Editing a minibinder against a DUF4326 protein

The target is a DUF4326 domain-containing protein from Rhodobacterales, and the sequence shown may be just one domain of it.

Target sequence: MTPRRIHWTRFEGKLPAGAKSIARPSRWGNPFRIGDPHPDHGHPMTRDDVVDLFADWIGRPEQQALRSLARPALAGHDLACSCPDGARCHGDGWLALLAAPDDGA

The site is almost all loop, taking in Thr9 to Lys14, Arg24 to Arg27, Arg33, Ile34 and Ser82, with Arg47 on a helix. The binder is a 90-residue helical minibinder.

Starting binder: SLLSLTRELFSIYKRHGFDPEEVERSGKKYEREVREMERSSSRRRKARKISKRMINAVERAIKEEENVSERFFEEARKILRRLKRYHRSQ

Backbone model:
Amino acid sequence: MTPRRIHWTRFEGKLPAGAKSIARPSRWGNPFRIGDPHPDHGHPMTRDDVVDLFADWIGRPEQQALRSLARPALAGHDLACSCPDGARCHGDGWLALLAAPDDGA
Amino acid sequence: SLLSLTRELFSIYKRHGFDPEEVERSGKKYEREVREMERSSSRRRKARKISKRMINAVERAIKEEENVSERFFEEARKILRRLKRYHRSQ
Repeated sequence: MTPRRIHWTRFEGKLPAGAKSIARPSRWGNPFRIGDPHPDHGHPMTRDDVVDLFADWIGRPEQQALRSLARPALAGHDLACSCPDGARCHGDGWLALLAAPDDGA
Repeated sequence: SLLSLTRELFSIYKRHGFDPEEVERSGKKYEREVREMERSSSRRRKARKISKRMINAVERAIKEEENVSERFFEEARKILRRLKRYHRSQ
């Protein structure tokens, strides 16, 4: 069974068994916030912006330690966030990363 | 009132780095439930149920949240006591 992104909020009850939360303020949360100034362009970031930025950011050499912690904690688990079903989410970036072979960096 | 406790609770989450979309959507949902409760013939039962859900959420946050300041936990414990007092009075 392939891990999926699932919708959950901390206000709806306990996290479903086998799932891991990636919502803020979890260490797996997206540091790019919708509405904050875009780091390169200055405009308020959209959902597409924060998701695209996260996917690039999490793959950078500077995040190697975070990726190394994330793989044993998150790989193989459904990833829970508050994003609506069907909406883009930084969890898409985690799922893509964790599906790829770890290069050890 | 439960409405004012609800507003305070979600304000605490907003100030402490929780996802703004999650906090706003959940806050509006709870406020709607509280307003419905105030108009309902089963007011006390709904008040107990709604306040219990908030109590449980705050207790989980105190137990499980990691990347938040000690100030969050201080505010959470204060609102938790007020929620429990409300719940018991119903």

All structures and binding effects here come from computation, not measurement. Each step tests an edit to the binder against the best design so far, called the reference, which is initially the starting binder.

What does V68I do in the loop after the binder's third helix? Result: predicted affinity decreases. Val68 rests against the target's Pro25, whereas the isoleucine variant cannot be placed reliably. The extra methylene may crowd this spot.

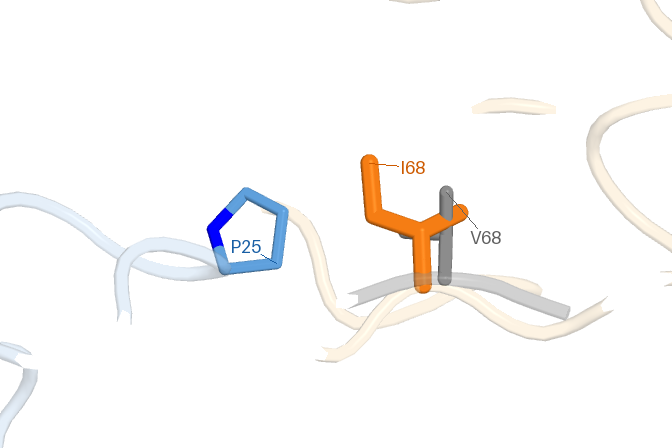
V68I beside target Pro25, with the old side chain gray, the new one orange and target residues blue. Each close-up shows one of several predicted models, with close polar atoms joined by dashes; a bond that most other predictions lack is treated as absent in the text.

How does F18K fare in the loop between the first two helices? Result: the variant is expected to be a much weaker binder. Phe18 lies against target Arg10 and Pro25, and with lysine the binding mode is uncertain. A flexible, positive chain is probably a poor substitute for a flat ring beside an arginine.

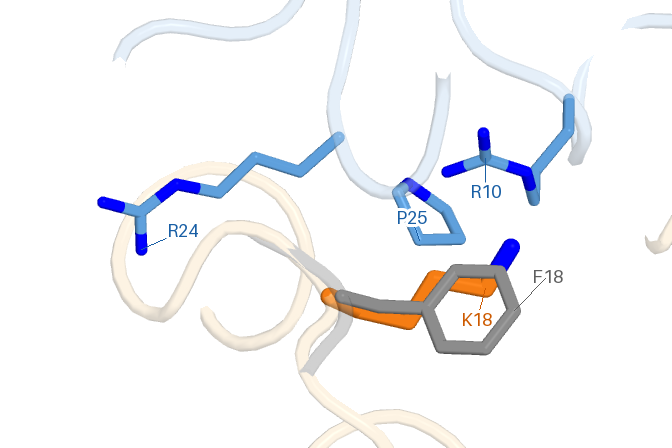
F18K laid onto the earlier design's pose, with target Arg10, Arg24 and Pro25.

What follows from E22S in the second helix? Result: it ranks worse. Glu22 contacts target Thr9, Arg10, Phe11 and Ser82, forming a salt bridge with Arg10 and a hydrogen bond to its backbone. Serine only grazes Thr9, Phe11 and Ser82, so it seems too small or too weakly interacting. New contacts from binder Ser26 to target Glu12 and binder Glu65 to target Pro25 do not compensate.

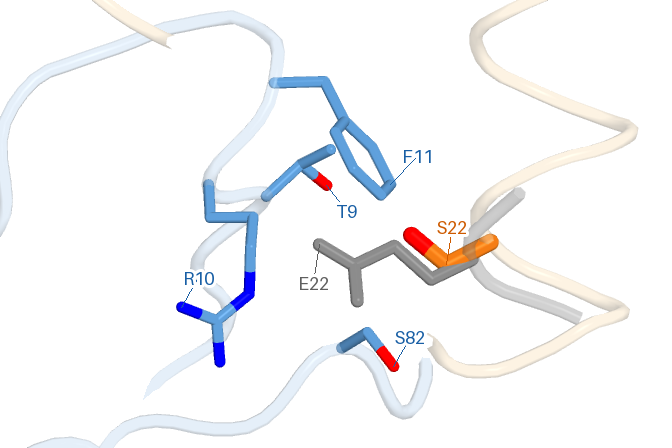
E22S with target Thr9, Arg10, Phe11 and Ser82.

What about R60Y in the third helix? Result: this is a poorer predicted binder. Arg60 hydrogen-bonds to the backbone of target Arg10 and lies along Gly13 and Lys14. The tyrosine variant has no dependable placement, perhaps because a rigid ring cannot reproduce that bond.

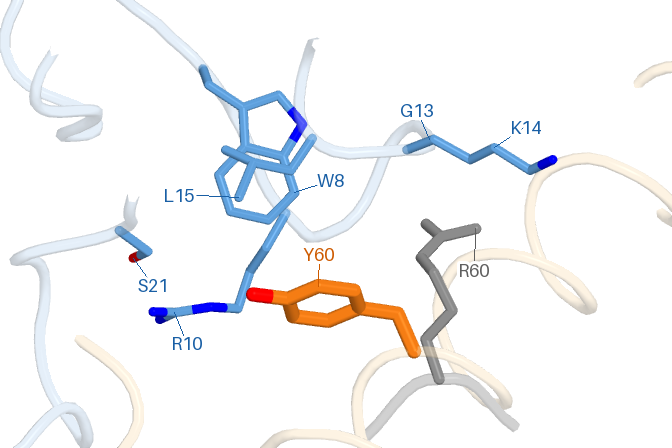
R60Y near target Trp8, Arg10, Gly13 and Lys14.

How does F10Q in the first helix compare? Result: predicted affinity falls. Phe10 meets the target's Phe11, while glutamine keeps no consistent contact. Losing that aromatic pairing apparently outweighs a new hydrogen bond from binder Glu22 to target Thr9 and a contact from binder Glu65 to target Pro25.

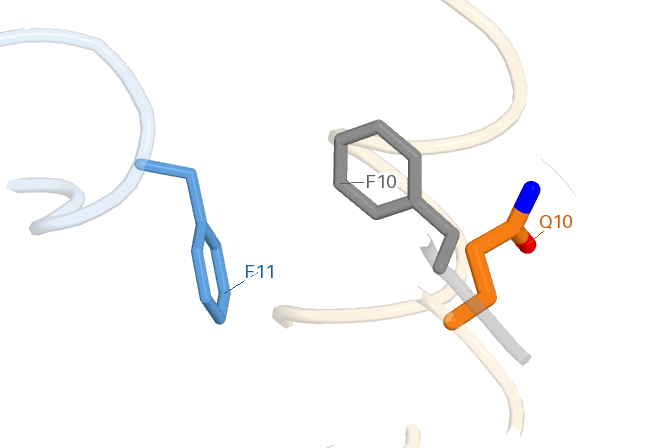
F10Q with target Phe11.

What happens with F18V? Result: the design ranks worse, though the drop is smaller than with lysine. Its position on the target is uncertain. Valine stays nonpolar but is probably too short to span target Arg10 and Pro25 as the ring does.

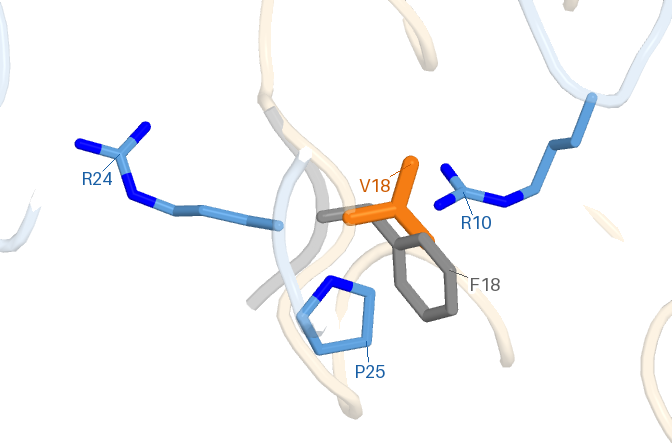
F18V with target Arg10, Arg24 and Pro25.

What is the effect of R60W? Result: a weaker binder is expected. As with tyrosine, no trustworthy complex emerges. Tryptophan can donate a hydrogen bond, but likely lacks arginine's flexible reach to the backbone of target Arg10.

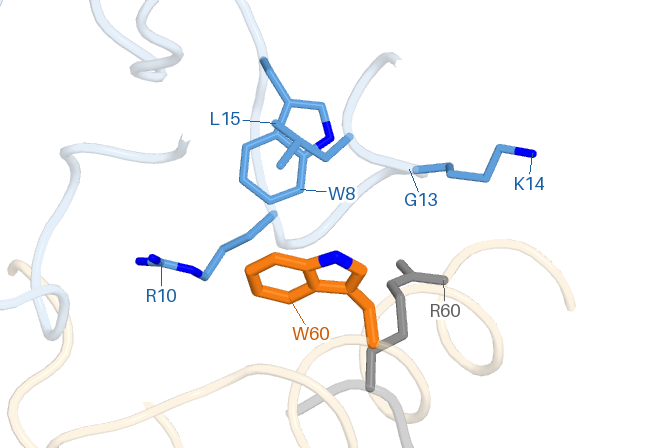
R60W near target Trp8, Arg10, Gly13 and Lys14.

Where does F18I rank? Result: it ranks worse, again without a reliable placement. Isoleucine is larger than valine yet also falls short, suggesting that target Arg10 and Pro25 favor a flat aromatic face over a branched hydrocarbon.

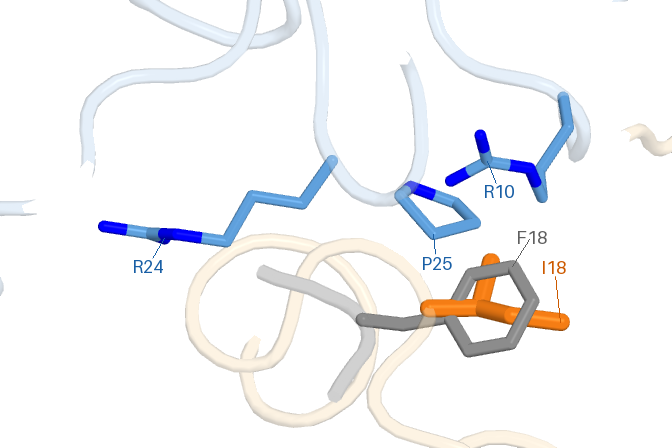
F18I with target Arg10, Arg24 and Pro25.

What does E22V do? Result: predicted affinity decreases sharply, and the binding mode is unclear. Valine cannot make glutamate's polar bonds, and its branched shape suits helices poorly. Either could explain why it does worse than serine.

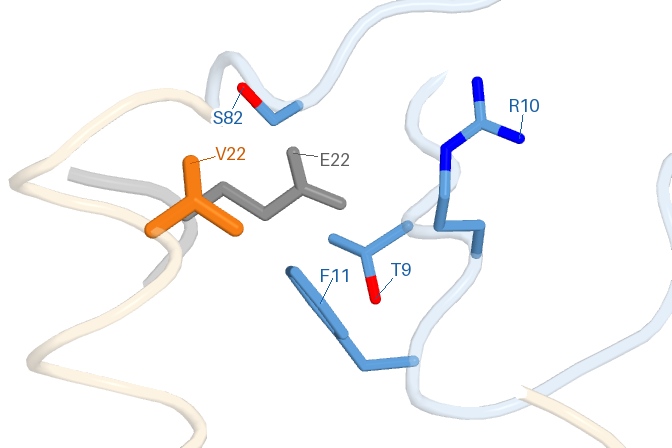
E22V with target Thr9, Arg10, Phe11 and Ser82.

How does F10Y fare? Result: it is a far poorer predicted binder, with no well-defined complex. Tyrosine adds only a hydroxyl to the ring that meets target Phe11. That group may clash or be buried without a partner, but the contacts cannot settle this.

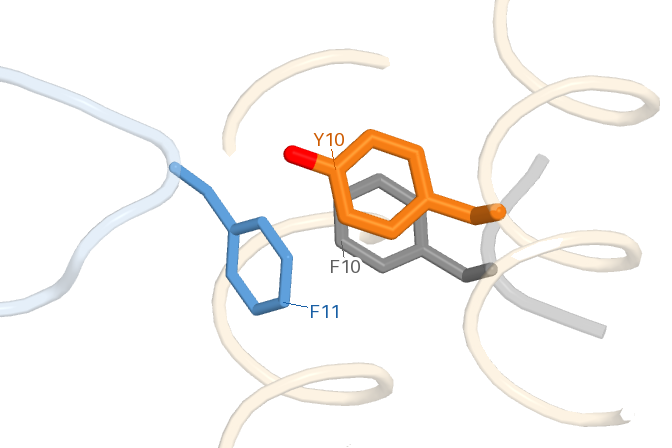
F10Y with target Phe11.

What follows from E22D? Result: predicted affinity increases, and this design becomes the reference. Aspartate gives up glutamate's bonds to target Arg10, hydrogen-bonds to Thr9 instead and stays against Phe11 and Ser82. Given the serine and valine results, a carboxylate seems to matter, with the shorter one fitting better and the salt bridge dispensable. Elsewhere, binder Glu65 gains contact with target Pro25, and binder Glu33 comes near the like-charged target Glu12.

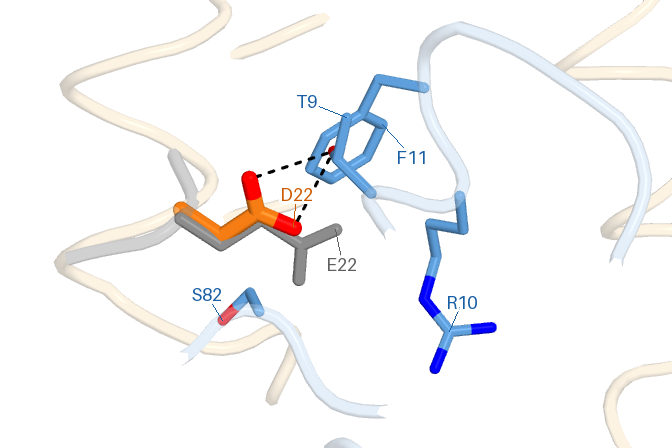
E22D with target Thr9, Arg10, Phe11 and Ser82.

With Asp22 in place, what does A57L do in the third helix? Result: the design is expected to be a stronger binder and takes over as the reference. Both alanine and leucine touch target Phe11, but leucine plausibly fills more space beside the ring. The gain comes despite lost contacts between binder Phe18, Ser26 and Tyr30 and target Phe11, Thr9 and Glu12, respectively.

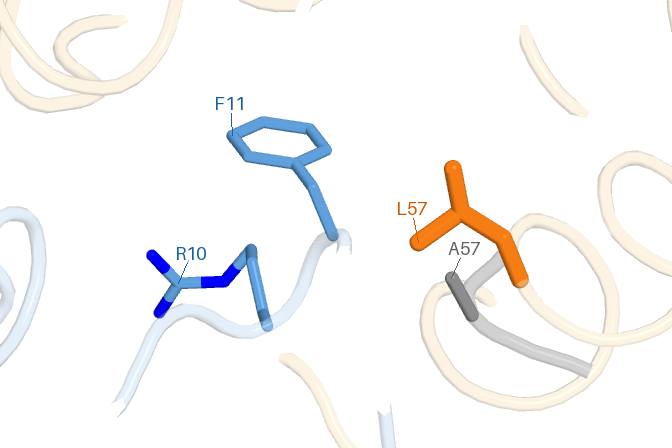
A57L with target Arg10 and Phe11.

On the reference carrying Asp22 and Leu57, what is the effect of E66Q? Result: predicted affinity is essentially unchanged, and the edit is not kept. Either side chain at this loop position only brushes target Pro25, so the charge seems to matter little.

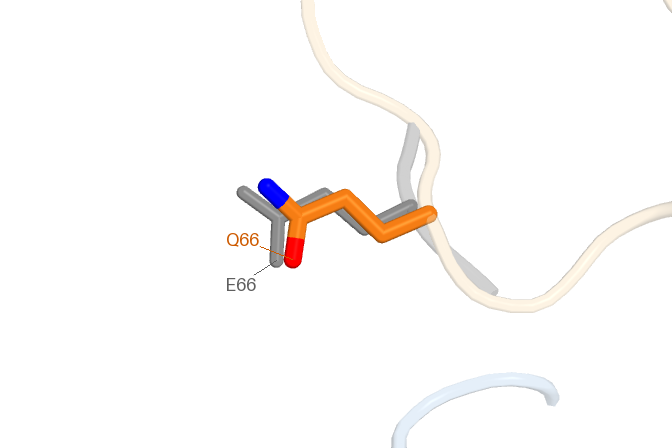
E66Q, with no target residue close enough to draw.

How does Y13M in the first helix compare? Result: it ranks about level, so the reference retains tyrosine. Methionine preserves the contact with target Phe11, and binder Glu65 picks up one with target Pro25. Nonpolar bulk appears sufficient here, even without a ring.

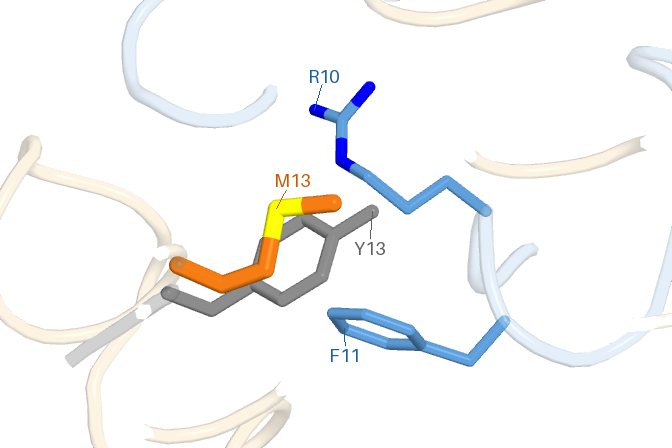
Y13M with target Arg10 and Phe11.

What happens with F18E? Result: a much weaker binder is expected. The binder shifts, and glutamate lies against target Arg24 and hydrogen-bonds to His90 in place of the ring's contacts with Arg10 and Pro25. Binder Tyr13, Gly17 and Asn67 find new contacts, but binder Asp19, Arg25 and Arg60 lose their links to target Arg24, Ser82 and Gly13, respectively. Together, the variants at this position suggest that the ring helps seat the binder and that either charge is especially costly.

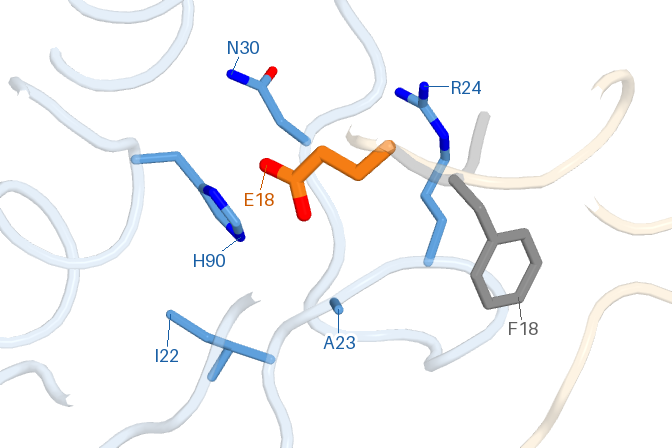
F18E, with the old binder laid onto the new pose, near target Arg24, Asn30 and His90.

What about D19S, next along the same loop? Result: predicted affinity drops steeply. In the reference, Asp19 forms a salt bridge with target Arg24, which serine hardly reaches. Binder Asp22 also trades its hydrogen bond to target Thr9 for one to Ser82, and binder Arg25 loses its bond to the Ser82 backbone. Although binder Tyr13 gains contact with target Arg10, the salt bridge seems needed to steady this polar network.

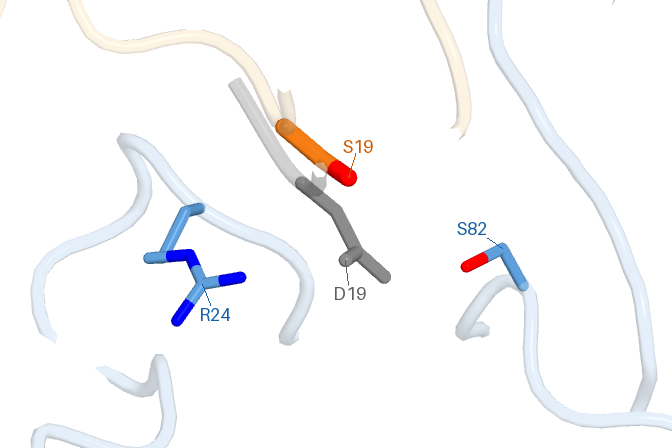
D19S with target Arg24 and Ser82.

What does E65W do in the loop after the third helix? Result: it ranks far worse. Glu65 lies against target Arg10 and forms a salt bridge with it, whereas tryptophan makes no lasting contact. Binder Arg60 also loses touch with target Gly13. The charge pair probably matters, perhaps more so because Asp22 does not bridge to Arg10.

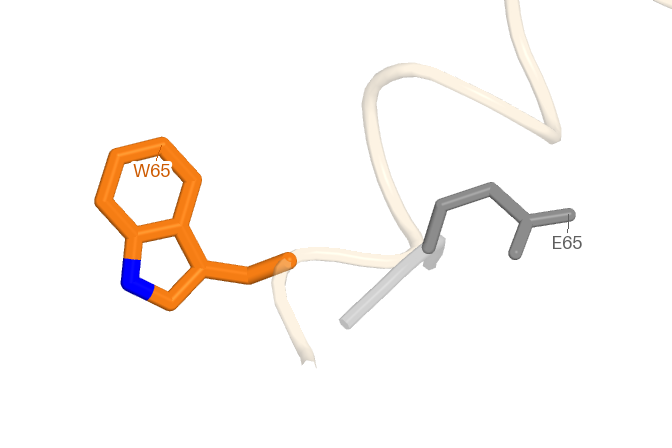
E65W, with the old binder laid onto the new pose and no target residue close enough to draw.

The best design overall carries E22D and A57L. It ranks far better than the starting binder, and its interface is modelled with confidence.

Final binder: SLLSLTRELFSIYKRHGFDPEDVERSGKKYEREVREMERSSSRRRKARKISKRMINLVERAIKEEENVSERFFEEARKILRRLKRYHRSQ

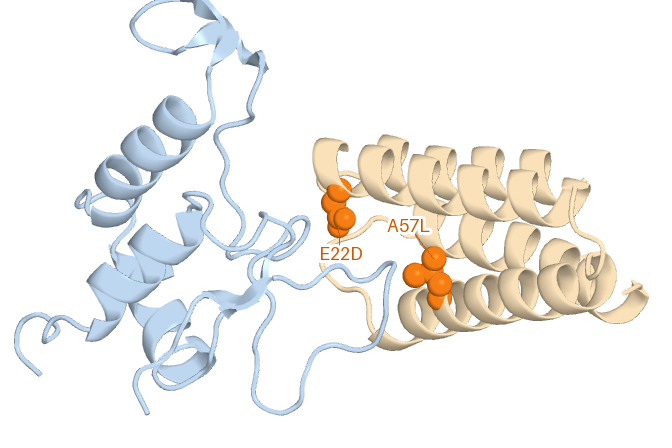
The final complex, with the target pale blue, the binder pale orange and the side chains that differ from the start as orange spheres.

For this target, the predictions favor a largely nonpolar pocket around its Phe11. On the binder, that means phenylalanine at 10, leucine over alanine at 57, and tyrosine or methionine at 13, with Val23, Ser26 and Tyr30 as untested neighbors. The target's Pro25 is best served by binder Phe18, which also meets target Arg10, and by valine over isoleucine at 68.

Around this core, the predictions favor well-placed charged groups: binder Asp19 for target Arg24, Asp22 for target Thr9, Glu65 for target Arg10, and Arg60 for that arginine's backbone. Position 66 accepts glutamate or glutamine. The computed results argue against charged or branched aliphatic residues at 18, tyrosine or glutamine at 10, large aromatics at 60, and neutral replacements for the acids at 19, 22 and 65.